An antibody Fv against Helicobacter TrxA

The target is TrxA, a putative thioredoxin from Helicobacter; the sequence used may be just one domain of it. The site is a patch of helix and loop where hydrophobic and charged side chains lie close together.

Target sequence: MQNITEKEYGQVTKEGLVVVEFGASWCPDCVRIEPIMQALSKEYEGKVKFYKVNFDDAESLKETLNIRRIPTLLFFKNGVEVGERLIEPGNRLVIENAIKALF

Starting design: VH: EVQLQQSGAELVRPGALVKLSCKASGFTITDHFTHWVKQRPEQGLEWIGWIFPLTGVTIYDPRFRGKASITADTSSNTAYLQLSSLTSEDAAVYYCATEVRTDNDIKWYWGQGTTLTVSA VL: DIQMTQSPSSLFASLGGKVTITCKASQDIYNDLAWFQHKPGKGPRLLIHYASKLAPGIPSRFSGSGSGRDYSFSISNLEPEDIATYYCLQSAGIYTFGGGTKLEIK

Binder residues carry HC for the heavy chain (VH) or LC for the light chain (VL), and unprefixed residues are the target's. Numbering is sequential along each chain. At the start, the HC covers Trp26, Pro28, Asp29, Val31, Arg32 and Pro35, while the LC reaches Pro28, Arg68 and Arg69. Nothing here is measured in a laboratory: structures and binding effects alike are computed.

What does HC R101V do? In CDR-H3, HC Arg101 rests against Pro28 and forms a salt bridge with Asp29. Predicted binding is far weaker, and the candidate has no reliable placement on the target. Valine is short and uncharged, so the loss of reach and of a partner for Asp29 is the likely cause.

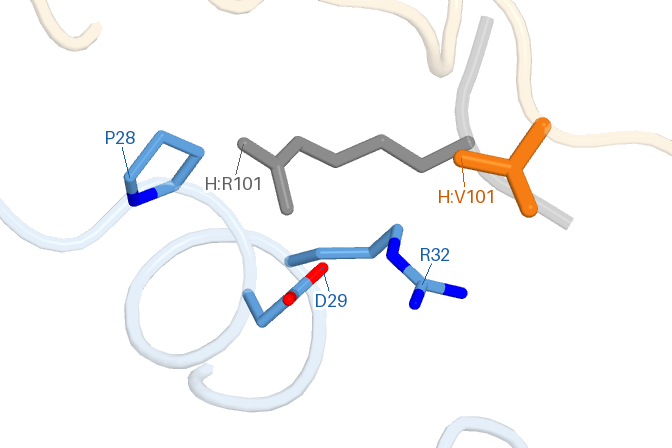
HC R101V laid onto the earlier pose near Pro28, Asp29 and Arg32, with the old side chain gray, the new one orange and target residues blue. Each close-up shows one of several predicted models, with close polar atoms joined by dashes; the description keeps to bonds found in a majority of the models.

How does HC F33V fare? The CDR-H1 ring it replaces lies against Pro28 and Arg32. This candidate is predicted to bind worse. Valine keeps only Pro28, HC Arg101 moves from Pro28 toward the like-charged Arg32, and the LC loses its bonds to Arg69. HC Leu54 gains Pro35, but the ring probably helps seat the wider interface.

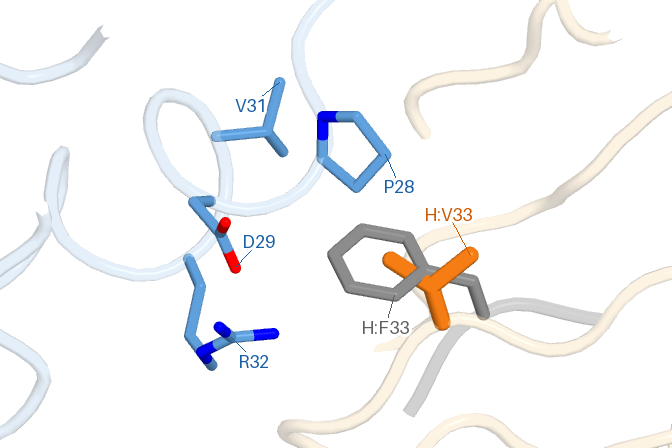
HC F33V with Pro28, Asp29, Val31 and Arg32.

What follows from HC V57P, in CDR-H2, where the valine touches Val31? The prediction is essentially unchanged. Proline only grazes Val31, while HC Phe33 picks up Val31, HC Trp50 reaches Trp26 and HC Ile59 reaches Ser25. These gains may offset the loss. The starting design remains the best design so far.

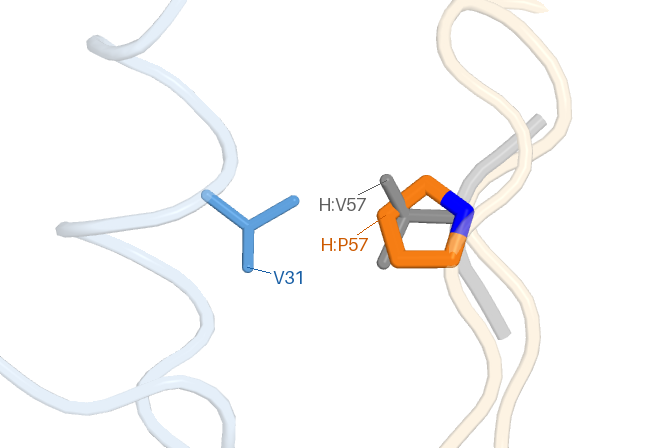
HC V57P beside Val31.

What happens with LC D32S? LC Asp32, in CDR-L1, makes a salt bridge with Arg69 but also sits near the like-charged Glu88. The mutation is expected to hurt. Serine finds no lasting contact, and the backbone hydrogen bond from LC Tyr30 to Arg69 disappears, although HC Asp103 gains one to the Gly90 backbone. The salt bridge seems to be worth more than relief from Glu88.

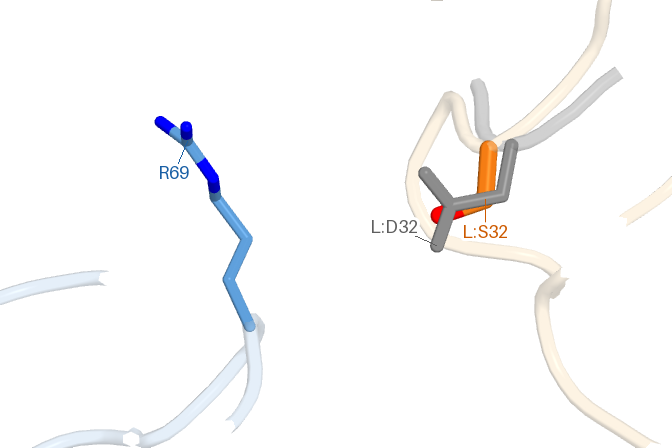
LC D32S beside Arg69.

What is the effect of LC G93D, at a CDR-L3 glycine that just brushes Trp26? The candidate comes out behind in the prediction. Aspartate brushes Trp26 too, so the contacts do not explain the result. The loop may need glycine's flexibility, or a charge may be unwelcome here.

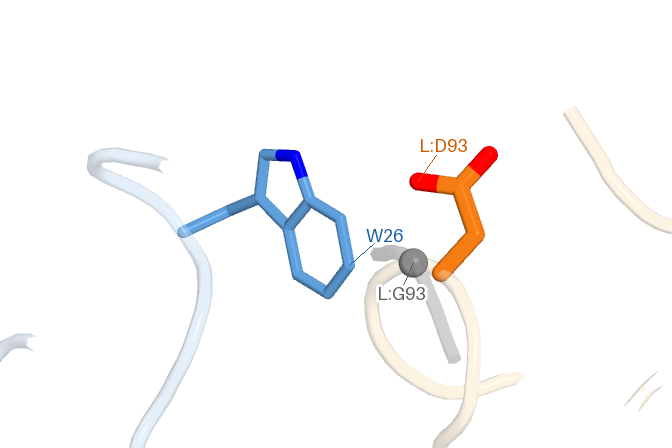
LC G93D beside Trp26.

How does LC Y50L compare, given that this CDR-L2 tyrosine makes only faint contact with Arg69? Predicted binding stays about level. Leucine has no persistent contact with the target, which suggests that the ring contributes little in this design. The tyrosine stays.

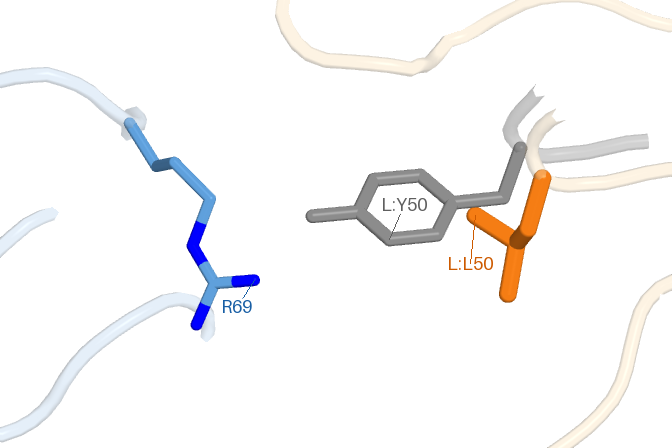
LC Y50L beside Arg69.

What comes of HC F52Q? HC Phe52, in CDR-H2, lies against Val31 and Arg32. The candidate is predicted to bind far worse, and no trustworthy pose emerges. A flexible, polar glutamine is probably a poor substitute for a flat hydrophobic ring over this stretch of helix.

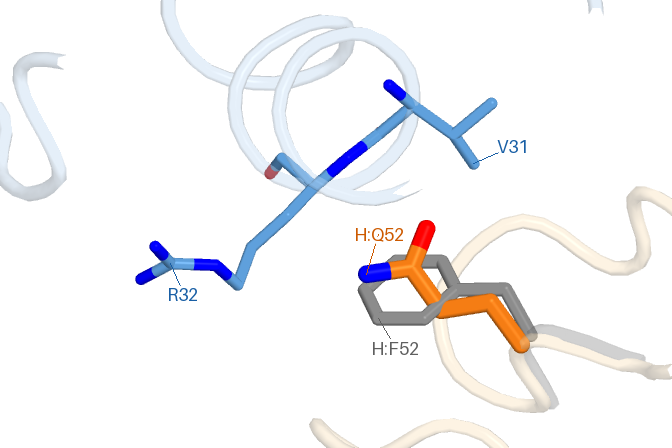
HC F52Q laid onto the earlier pose, with Val31 and Arg32.

What about LC Y30R? In CDR-L1, LC Tyr30 leans on Arg68 and hydrogen-bonds through its backbone to Arg69. Predicted binding is far stronger, and this becomes the best design so far. Arginine keeps the bond to Arg69, reaches Phe55 and adds a hydrogen bond to the Arg68 backbone. A positive charge beside these arginines looks unpromising, but its long side chain and hydrogen-bond donors apparently matter more.

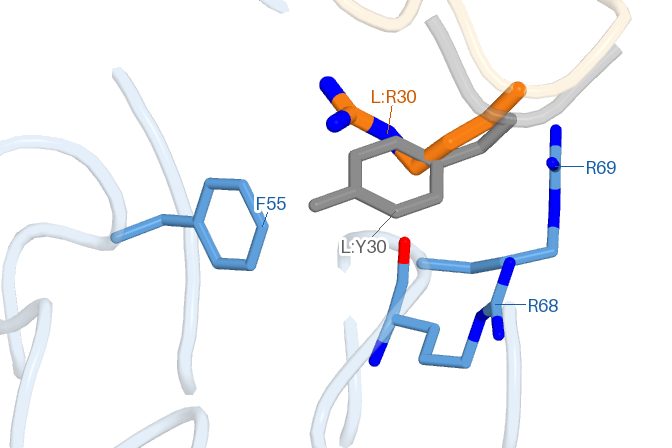
LC Y30R with Phe55, Arg68 and Arg69.

With LC Arg30 in place, what does LC D32H do? The aspartate still forms its salt bridge with Arg69. The candidate falls behind the best design so far in the prediction. Histidine touches Arg69 without pairing charges, LC Arg30 loses its backbone bond to Arg69, and HC Thr55 leaves Pro35. Together with the serine result, this suggests that the negative charge holds the loop against Arg69.

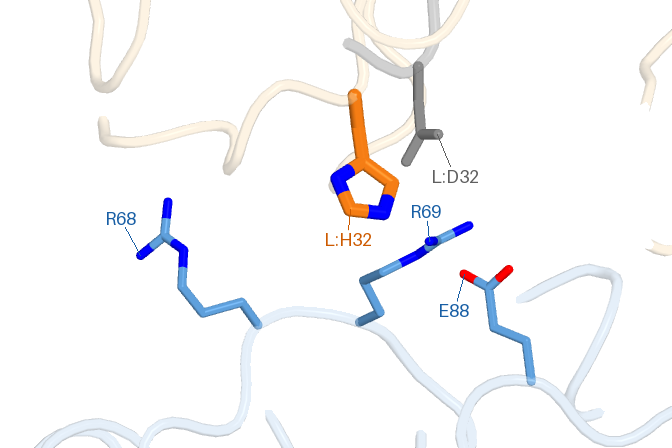
LC D32H with Arg68, Arg69 and Glu88.

Where does LC A92G lead? This CDR-L3 alanine is only in glancing contact with Trp26. The mutation is expected to help, and it joins LC Y30R in the best design so far. Glycine is just as marginal a contact, but nearby LC Ile94 now settles against Trp26. Removing the methyl group may give the loop the room or flexibility to bring it there.

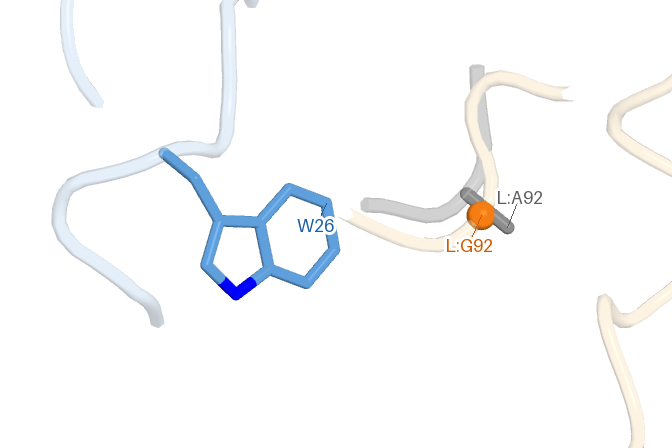
LC A92G beside Trp26.

What is the result of HC H32D, at a CDR-H1 histidine with no regular target contact? The prediction hardly moves, so the mutation is not kept. Aspartate skims Arg32, and HC Phe33 regains the contact with Arg32 that it had at the start. The opposite charges form no salt bridge, which may be why nothing is gained.

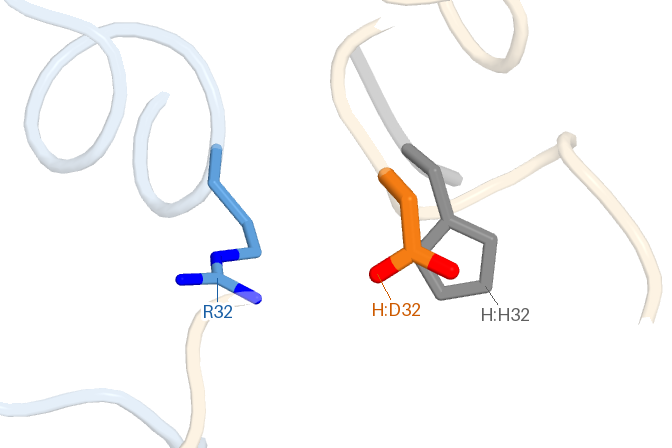
HC H32D beside Arg32.

How does HC N104G turn out? This CDR-H3 asparagine also makes no sustained contact with the target. The candidate is predicted to bind about as well, and is set aside. Glycine stays clear of the target too. LC Ile94 loses Trp26 at no evident cost, a caution against giving that contact all the credit for LC A92G.

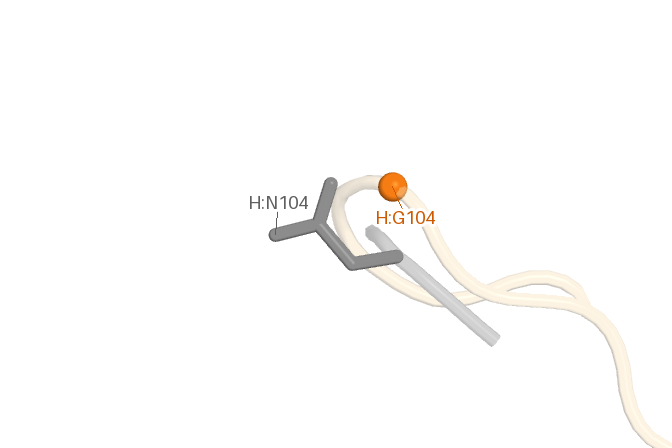
HC N104G, with no target residue close enough to be drawn.

What happens with HC W50L, where the CDR-H2 tryptophan spans Pro28 and Val31? Predicted binding is much weaker. Leucine scarcely reaches Pro28, the pose shifts, and HC Arg101 loses both Pro28 and its salt bridge with Asp29. New contacts from HC Phe33 to Val31 and Arg32, and from HC Phe52 to Pro35, do not compensate. The broad indole probably sets how the HC sits.

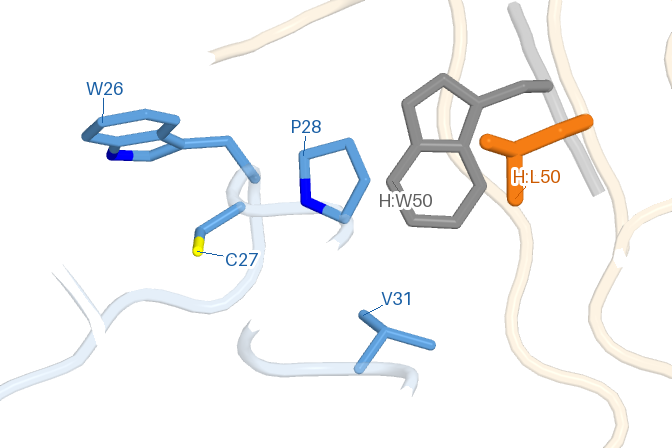
HC W50L with Trp26, Cys27, Pro28 and Val31.

How does HC F52D fare, replacing the ring that covers Val31 and Arg32? It comes out far behind in the prediction, with no dependable pose. Aspartate could in principle pair with Arg32, but like glutamine it is polar and lacks a ring. Both results point to a need for hydrophobic surface here.

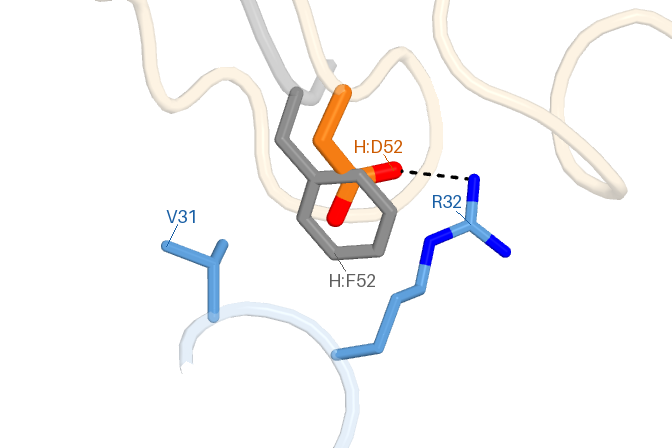
HC F52D laid onto the earlier pose, with Val31 and Arg32.

What does LC D28Q do? In the best design so far, this CDR-L1 aspartate forms a salt bridge with Arg68. The mutation is expected to hurt a great deal. Glutamine holds no target contact, and LC Ile94 loses Trp26, though HC Phe33 gains Arg32. The missing charge pair is the likely cause, and the acid may also offset the positive charge around LC Arg30.

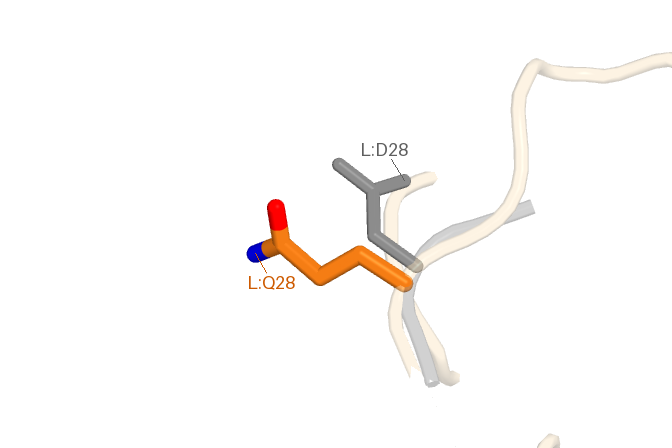
LC D28Q with the old binder laid onto the new pose and no target residue close enough to be drawn.

What follows from LC Y95P, at the CDR-L3 tyrosine that rests on Pro28? This candidate is predicted to bind worse. Proline falls out of contact, and both LC Arg30 and LC Asp32 lose their bonds to Arg69, while HC Phe33 gains Val31 and Arg32. Losing the ring, or constraining the backbone, may unseat the LC.

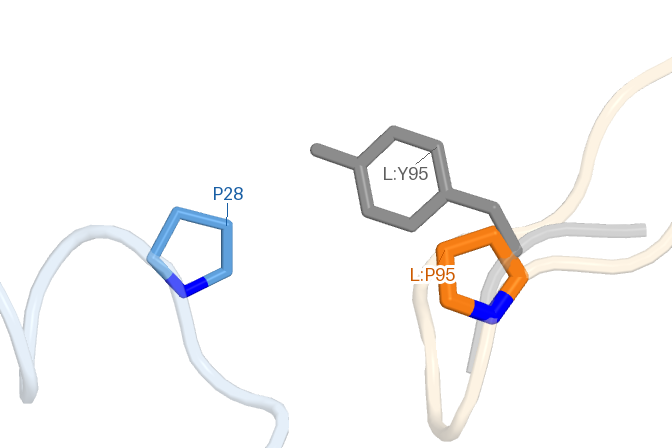
LC Y95P beside Pro28.

The best design overall carries LC Y30R and LC A92G. It is predicted to bind far better than the start, and its interface is modelled with confidence.

Final design: VH: EVQLQQSGAELVRPGALVKLSCKASGFTITDHFTHWVKQRPEQGLEWIGWIFPLTGVTIYDPRFRGKASITADTSSNTAYLQLSSLTSEDAAVYYCATEVRTDNDIKWYWGQGTTLTVSA VL: DIQMTQSPSSLFASLGGKVTITCKASQDIRNDLAWFQHKPGKGPRLLIHYASKLAPGIPSRFSGSGSGRDYSFSISNLEPEDIATYYCLQSGGIYTFGGGTKLEIK

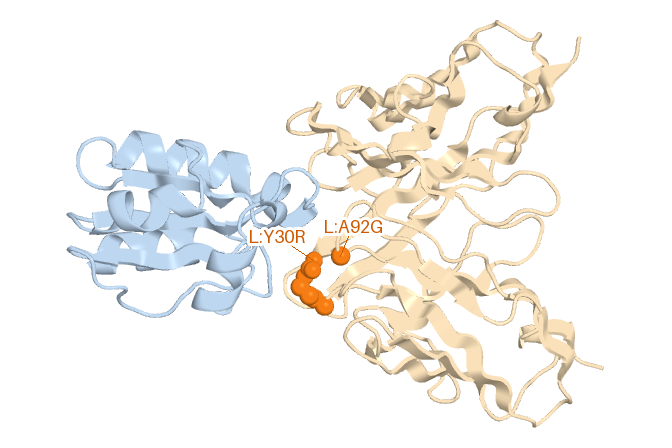
The final complex, with the target pale blue, the binder pale orange and the side chains that differ from the start as orange spheres.

For this target, the predictions favor aromatic cover over Pro28, Val31 and Arg32, supplied by HC Phe33, HC Trp50, HC Phe52 and LC Tyr95. Around that cover they favor matched charges: HC Arg101 for Asp29, LC Asp28 for Arg68 and LC Asp32 for Arg69. They prefer arginine to tyrosine at LC 30, where it reaches Phe55 and the Arg68 backbone, and glycine at LC 92 and LC 93 beside Trp26. HC 32, HC 57, HC 104 and LC 50 each tolerate the substitution tried, without gain. The predictions argue against shrinking the central rings, making HC 52 polar, placing an acid at LC 93 or neutralizing any of the salt-bridge partners.